# Fitting an antibody to the strands of a HIRAN domain

How can one binding surface satisfy exposed backbone, lysine charges and aromatic rings at once? That is the problem posed by this site on a HIRAN domain-containing protein from Bacillota. Backbone needs aligned hydrogen bonds, charges need polar partners, and rings need nonpolar cover.

The target sequence: MTKTTKSRLMTIANKLVGKGYNRRTAMLKAWVIAKAERLSVRIAGTSFNRRQSVLKAMESKPAVLKLKHESTNAADRNAVSLWAFPEGAKGFYRIGYLPKAVAYVIAPLLDKGETLSLDRLNIIDTNTAGFKLGARLMLAV

The starting antibody Fv: VH: QITLKESGPTLVKPTQTLTLTCTFSGFSLNTGNVGVSWIRQPPGKALEWLASIYRRDLKLYNPSLKSRLTVTKDTSKNQVVLTMTNMDPVDTATYYCARNEGHYFAYWGQGTLVTVSS VL: DIQMTQSPSSLSTSVGDRVTITCRASQDIDDFLAWYQQKPGKAPKLLIYDASVLQSGVASRFSGSGSGTDFTFTISSLQPEDVATYFCQQGKGTAPTFGQGTKLEIK

Backbone model:
Amino acid sequence: MTKTTKSRLMTIANKLVGKGYNRRTAMLKAWVIAKAERLSVRIAGTSFNRRQSVLKAMESKPAVLKLKHESTNAADRNAVSLWAFPEGAKGFYRIGYLPKAVAYVIAPLLDKGETLSLDRLNIIDTNTAGFKLGARLMLAV
Amino acid sequence: QITLKESGPTLVKPTQTLTLTCTFSGFSLNTGNVGVSWIRQPPGKALEWLASIYRRDLKLYNPSLKSRLTVTKDTSKNQVVLTMTNMDPVDTATYYCARNEGHYFAYWGQGTLVTVSS
Amino acid sequence: DIQMTQSPSSLSTSVGDRVTITCRASQDIDDFLAWYQQKPGKAPKLLIYDASVLQSGVASRFSGSGSGTDFTFTISSLQPEDVATYFCQQGKGTAPTFGQGTKLEIK
Repeated sequence: MTKTTKSRLMTIANKLVGKGYNRRTAMLKAWVIAKAERLSVRIAGTSFNRRQSVLKAMESKPAVLKLKHESTNAADRNAVSLWAFPEGAKGFYRIGYLPKAVAYVIAPLLDKGETLSLDRLNIIDTNTAGFKLGARLMLAV
Repeated sequence: QITLKESGPTLVKPTQTLTLTCTFSGFSLNTGNVGVSWIRQPPGKALEWLASIYRRDLKLYNPSLKSRLTVTKDTSKNQVVLTMTNMDPVDTATYYCARNEGHYFAYWGQGTLVTVSS
Repeated sequence: DIQMTQSPSSLSTSVGDRVTITCRASQDIDDFLAWYQQKPGKAPKLLIYDASVLQSGVASRFSGSGSGTDFTFTISSLQPEDVATYFCQQGKGTAPTFGQGTKLEIK
């Protein structure tokens, strides 16, 4: 683990302790995020047709991005959705979700009103029958 | 610490073009979720969003005012500039710049009152 | 544009009372709804975003609820410093739009 990664880990861990996590738990969660200087994650749930149309538009147009903690999600109370507003669209559309392990760490930060950096959303070809596009989000804490 | 401050003329004659500058610090326009917006409030009336600017020069405008508005940025100076053409007395308002995440405005400048009169 | 209609337009209550303000959107905005407080001569202050999430540094007596088109803002126990005008704002559509405001006063 690099010197920069260790410093970032401590910064994230201290934020989590400030949110009420015990130190051991905060350090374990912070380690997942700090392992890379920026966290690159595959967005889950992009296969639905409505989301595919939005992803297609984003191949050629910039978009405003937003994460939302969906605290009422019965399957996962830490669910974090990604929304996008491509240039020329009628507003924000849900395009998918953060992976469960990442959402577990990110949801408490969103609840405290912290702004994360959503640096880039890369549209990828999944080469999956019936599903052509996916997305990877580059984010930083 | 995030701060924003509006600057520009406080008195403009009808038909003239208004140019306002927002100077900000404590952040930059380098992520896909953070923008700078212009919002105005006529005396005693509701807030009205005018324009937003994001990284990669992504710009959004209020559709009812789009033909009169231009927003630009100078990232080296941490400035955003609003230009509004053909000013009219009904455009008299306090003009704010604000930092937004998505379409929510958590950080505001103090505002500047712009009066449009002969 | 998505229109936001607030109710009531003004309200006068006593310190310690529960305050409720409602906001209705002209179309479905999911939970893309914010509440602001504005005191005379000051910029608005964001209190709640995403319908129910309290902004950092905001007192816990403020809360919000709702989704779709109908939203509620609540102050659980009114304090003297809460005298202000309160606005809702939708952030879902092409243009964010604001309610006309509710002026809150103490009797």

All structures and binding outcomes here are predictions, untested by experiment. Residues are numbered sequentially along each chain, and antibody residues are marked heavy or light. Each step modifies the running best, initially the starting design.

## The heavy loops and the lysine patch

What follows from heavy Asn30Ser in CDR-H1 with heavy Glu101Arg in CDR-H3?

Computed binding goes down sharply. Heavy Asn30 only grazes target Asp119, whereas heavy Glu101 lies against target Thr115 and hydrogen-bonds to it. The variant has no reliable pose. Charge reversal is the likelier cause, though neither substitution is tested alone.

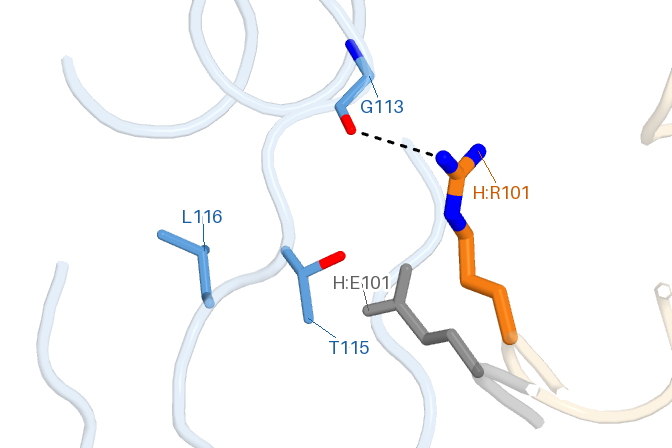
Heavy Glu101Arg near target Gly113, Thr115 and Leu116, with the old side chain gray, the new one orange and the target blue. Throughout, dashed lines are the polar contacts of just the one model drawn; only those that persist from model to model count as bonds in the text.

How do valines fare, as heavy Gly102Val in CDR-H3 and light Phe32Val in CDR-L1?

The pair comes out far behind in the prediction. Light Phe32 rests against target Lys66, Lys68, Trp83 and Phe92, while heavy Gly102 hardly meets the target. Valine probably cannot span the ring's footprint, and replacing glycine may also restrict the heavy loop.

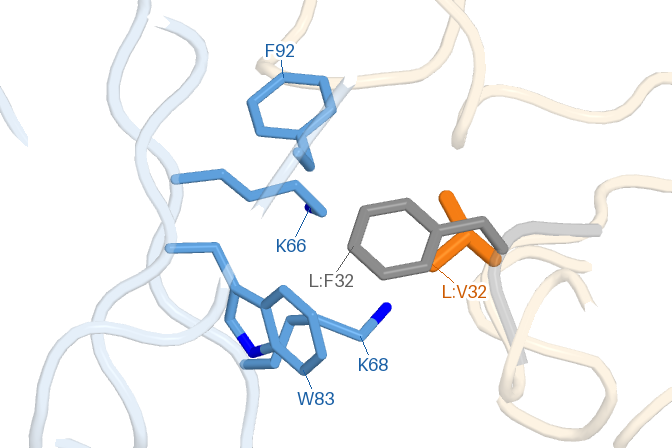
Light Phe32Val, overlaid on the earlier pose, with target Lys66, Lys68, Trp83 and Phe92.

What about heavy Gly32Phe in CDR-H1 with light Asp50Glu in CDR-L2?

Computed binding drops steeply. Heavy Gly32 pairs its backbone with those of target Leu65 and Leu118, and light Asp50 forms salt bridges with target Lys66 and Lys68. A rigid ring could disturb the pairing, or a longer acid could misplace its charge. Without a trustworthy pose, both remain possible.

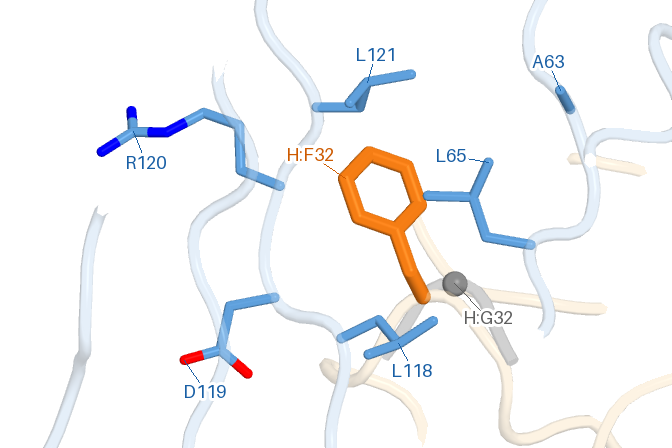
Heavy Gly32Phe beside target Leu65, Leu118, Asp119 and Arg120.

## The light loops and CDR-H2

What does light Lys92Leu do in CDR-L3?

It puts the design far behind in the prediction. Light Lys92 lies against target Phe92, their backbones hydrogen-bonded. Leucine could in principle do the same, yet no dependable complex emerges, so hydrophobicity alone seems insufficient here.

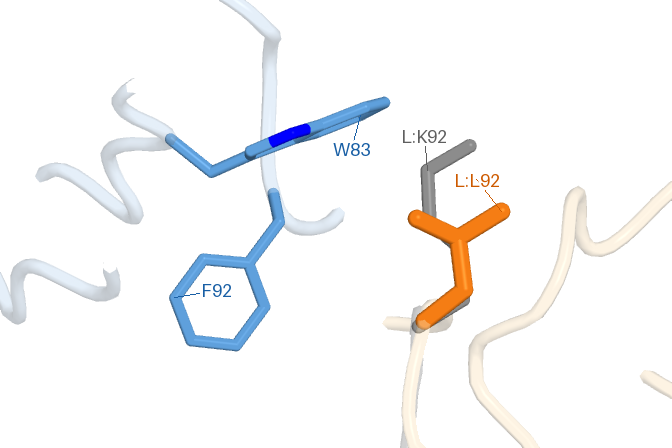
Light Lys92Leu with target Trp83 and Phe92.

How does an amide compare with an acid in light Asp50Gln?

Computed binding goes down a long way. Neutral glutamine cannot reproduce the salt bridges to target Lys66 and Lys68. This lone substitution suggests that the lysines need a countercharge here, although the added length may matter too.

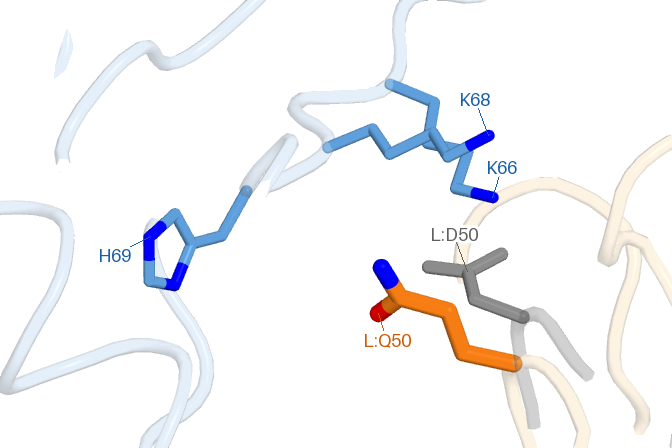
Light Asp50Gln with target Lys66, Lys68 and His69.

Where do heavy Leu58Ile in CDR-H2 and heavy Arg99Gly in CDR-H3 leave the design?

It lands far behind in the prediction, so the start remains the running best. Heavy Leu58 nestles against target Pro62, Ala63 and Glu87, while heavy Arg99 just brushes target Thr115. Isoleucine's branching may fit poorly, or glycine may loosen CDR-H3; the variant's placement is too uncertain to tell.

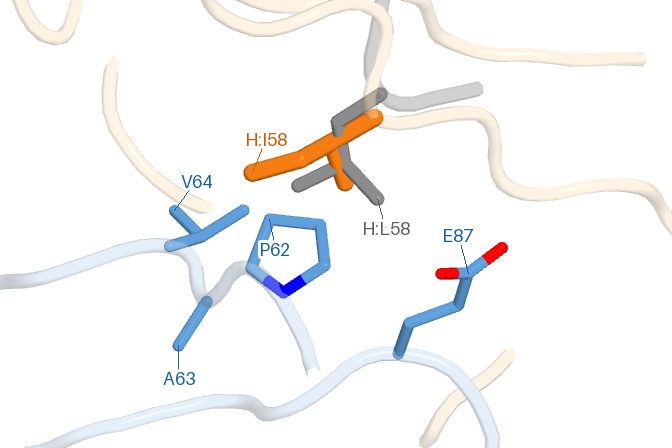
Heavy Leu58Ile near target Pro62, Ala63, Val64 and Glu87.

## The strand backbones and the aromatic patch

What happens with heavy Gly32Leu?

Computed binding goes up, and this becomes the running best. The backbone hydrogen bonds to target Leu65 and Leu118 persist, and the new side chain settles against target Leu65, Asp119 and Arg120. Heavy Tyr104 loses its packing against target Lys66, but covering surface that glycine leaves bare apparently outweighs that.

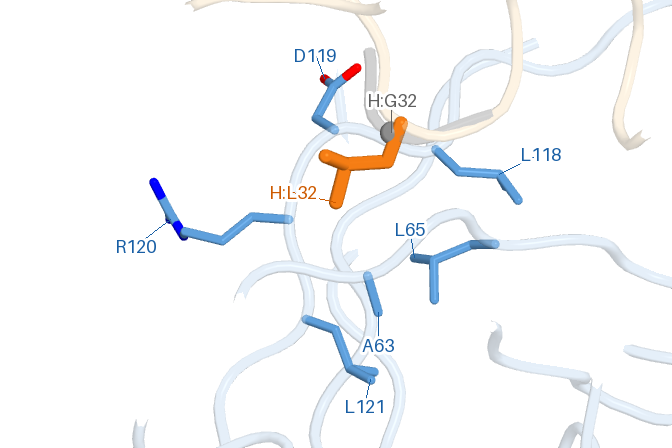
Heavy Gly32Leu among target Leu65, Leu118, Asp119 and Arg120.

What if heavy Leu32Gly accompanies light Asp31Asn in CDR-L1?

The variant comes out behind in the prediction. The restored glycine only skims target Ser117, Leu118 and Asp119, and light residue 31 trades its salt bridge with target Lys68 for a hydrogen bond. Either loss could contribute. Heavy Leu32 and light Asp31 stay.

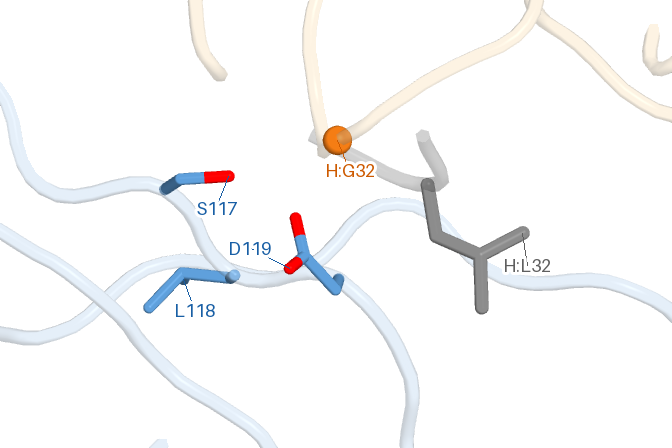
Heavy Leu32Gly, with the old binder overlaid on the new pose, near target Ser117, Leu118 and Asp119.

What comes of heavy Tyr54Glu in CDR-H2 with light Phe32Tyr?

Computed binding falls heavily, leaving no credible pose. Heavy Tyr54 covers target Val64, an unlikely partner for a carboxylate. The added hydroxyl on light residue 32 might also crowd the patch around target Trp83 and Phe92. The effects cannot be separated.

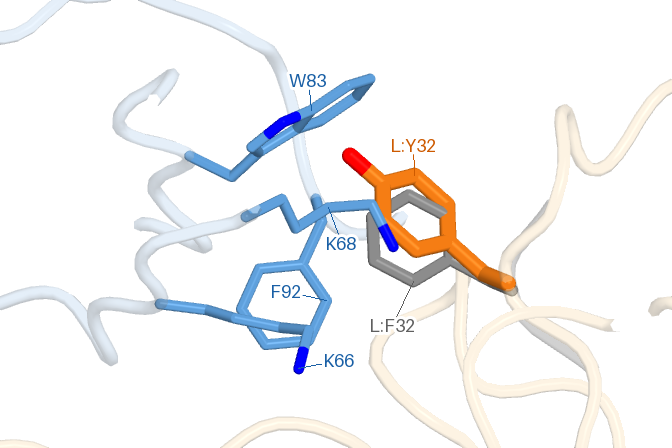
Light Phe32Tyr, overlaid on the earlier pose, with target Lys66, Lys68, Trp83 and Phe92.

How does a small polar side chain behave in light Lys92Thr?

The prediction puts it far behind. Like leucine, threonine is branched, neutral and shorter than lysine. Lysine's reach along target Phe92 or its charge may matter, but the contacts do not explain so large a loss.

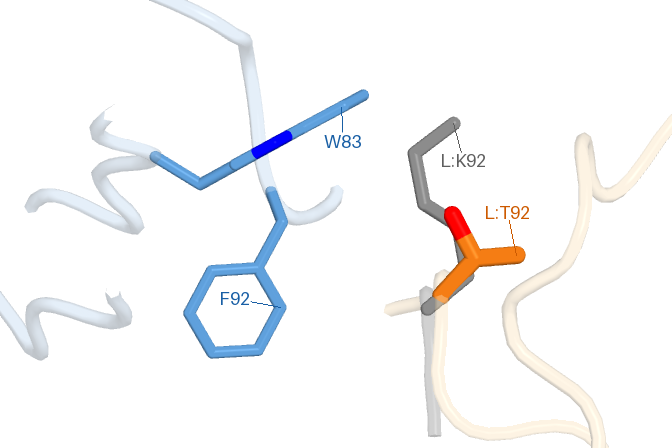
Light Lys92Thr beside target Trp83 and Phe92.

What results from heavy Tyr104Gln in CDR-H3 with light Thr94Ser in CDR-L3?

The pair comes out ahead in the prediction, and both enter the running best. Heavy Tyr104 scarcely reaches target Lys66, whereas glutamine hydrogen-bonds to it, as suits an amide facing a lysine. Light Ser94 keeps threonine's contact with target Phe85 and its backbone pairing with target Lys90, while exchanging a further hydrogen bond to that lysine for packing. Either substitution could supply the gain.

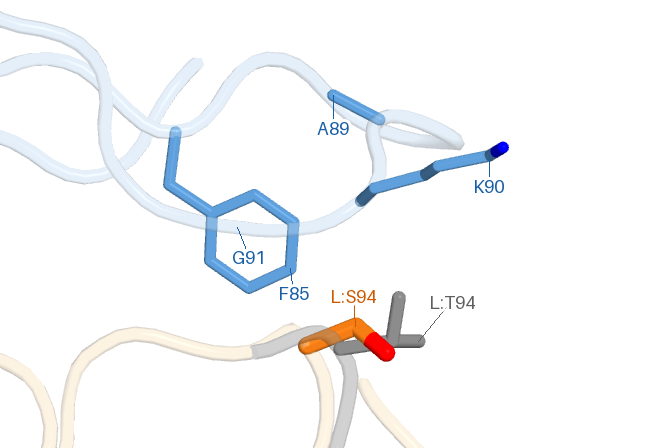
Light Thr94Ser with target Phe85, Ala89, Lys90 and Gly91.

## The heavy chain's packing surface

What is the effect of heavy His103Leu in CDR-H3?

Computed binding holds about level, and histidine stays. Both side chains lean on target Phe85 and Phe92, which suggests that this contact does not require a ring.

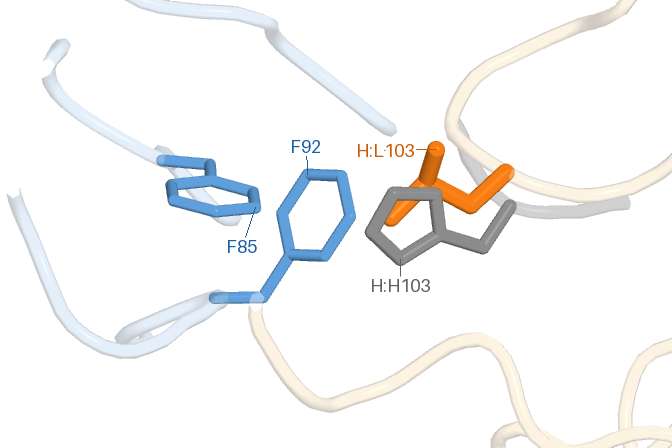
Heavy His103Leu with target Phe85 and Phe92.

How does the more flexible heavy Leu58Met compare?

The prediction is roughly a tie, so leucine remains. Methionine keeps the contacts with target Pro62, Ala63 and Glu87 and adds target Val64. Touching more residues need not raise computed binding.

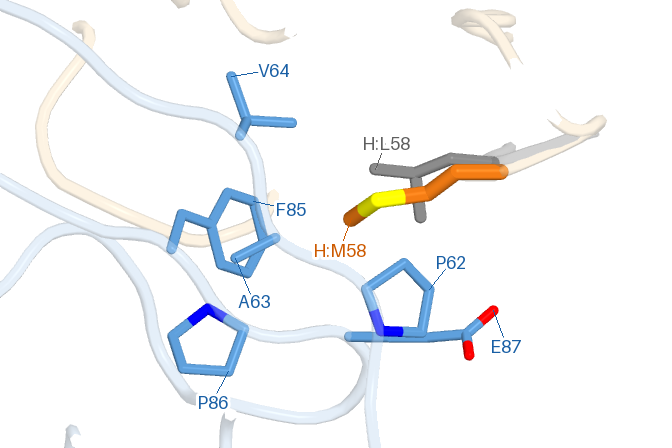
Heavy Leu58Met near target Pro62, Ala63, Val64 and Glu87.

What does added bulk do in heavy Leu58Phe with heavy Gly102Met?

Computed binding goes down. Phenylalanine adds contact with target Val64, and methionine reaches target Leu65 and Lys66, so the contacts alone do not explain the decline. Crowding or the loss of glycine's flexibility might.

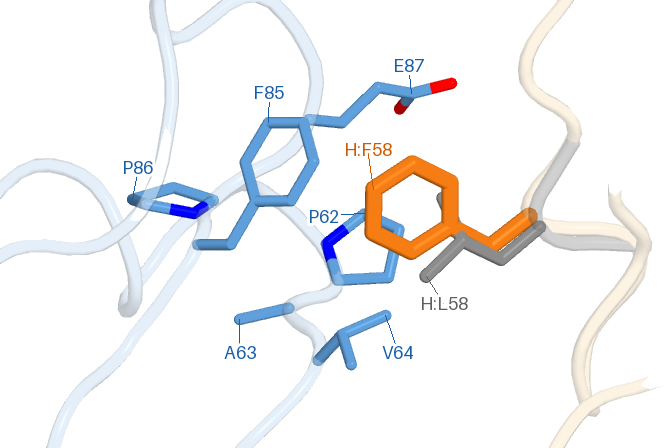
Heavy Leu58Phe beside target Pro62, Ala63, Val64 and Glu87.

Where does heavy Leu32Ile with heavy Glu101Asp stand?

It is about even in the prediction, and neither substitution is kept. Isoleucine extends its packing to target Val64 and Leu118 but loses the backbone bond to target Leu65. Aspartate still hydrogen-bonds to target Thr115. Target Lys66 gains a hydrogen bond from the backbone of heavy Gly102 while losing its light Phe32 packing and light Asp50 salt bridge. These shifts may cancel.

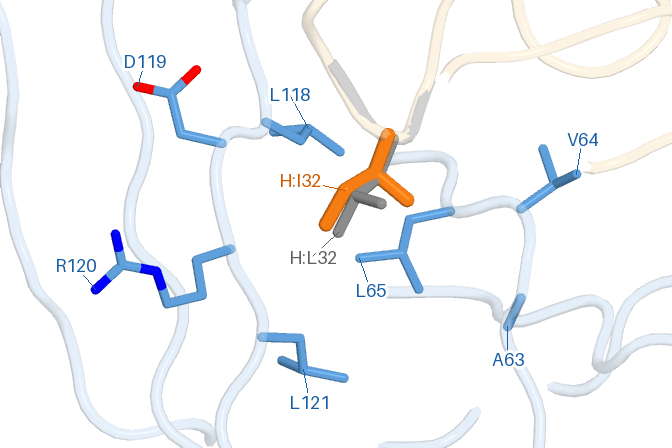
Heavy Leu32Ile among target Val64, Leu65, Leu118, Asp119 and Arg120.

## The whole interface

The overall best carries heavy Gly32Leu, heavy Tyr104Gln and light Thr94Ser. It comes out far ahead of the start in the prediction, with a confidently modelled interface.

Its sequence: VH: QITLKESGPTLVKPTQTLTLTCTFSGFSLNTLNVGVSWIRQPPGKALEWLASIYRRDLKLYNPSLKSRLTVTKDTSKNQVVLTMTNMDPVDTATYYCARNEGHQFAYWGQGTLVTVSS VL: DIQMTQSPSSLSTSVGDRVTITCRASQDIDDFLAWYQQKPGKAPKLLIYDASVLQSGVASRFSGSGSGTDFTFTISSLQPEDVATYFCQQGKGSAPTFGQGTKLEIK

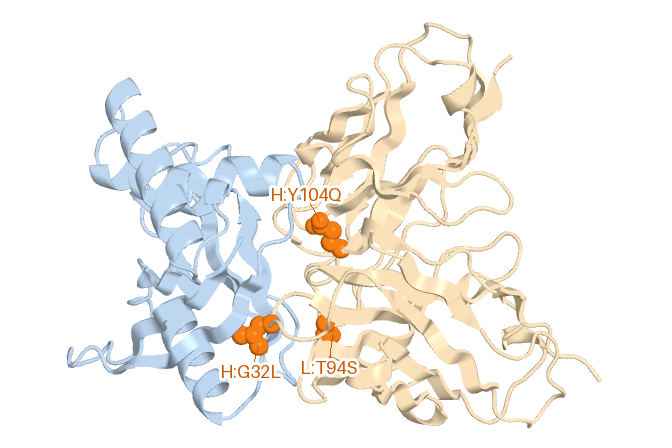
The final complex, with the target pale blue, the binder pale orange and side chains that differ from the start as orange spheres.

The predictions favor backbone pairing with target Leu65 and Leu118, reinforced by an aliphatic side chain at heavy 32. Around target Lys66 and Lys68, they favor aspartate at light 50 and, on evidence from paired substitutions only, light Asp31, light Phe32 and heavy Gln104, the last alongside light Ser94. Target Phe92 is best met by light Lys92, with histidine or leucine at heavy 103. Heavy 58 accepts leucine or methionine, and an acid at heavy 101 appears to suit target Thr115.

The predictions argue most clearly against glutamine at light 50 and leucine or threonine at light 92. More tentatively, they discourage reversing the charge at heavy 101, placing an acid at heavy 54 and enlarging heavy Gly102.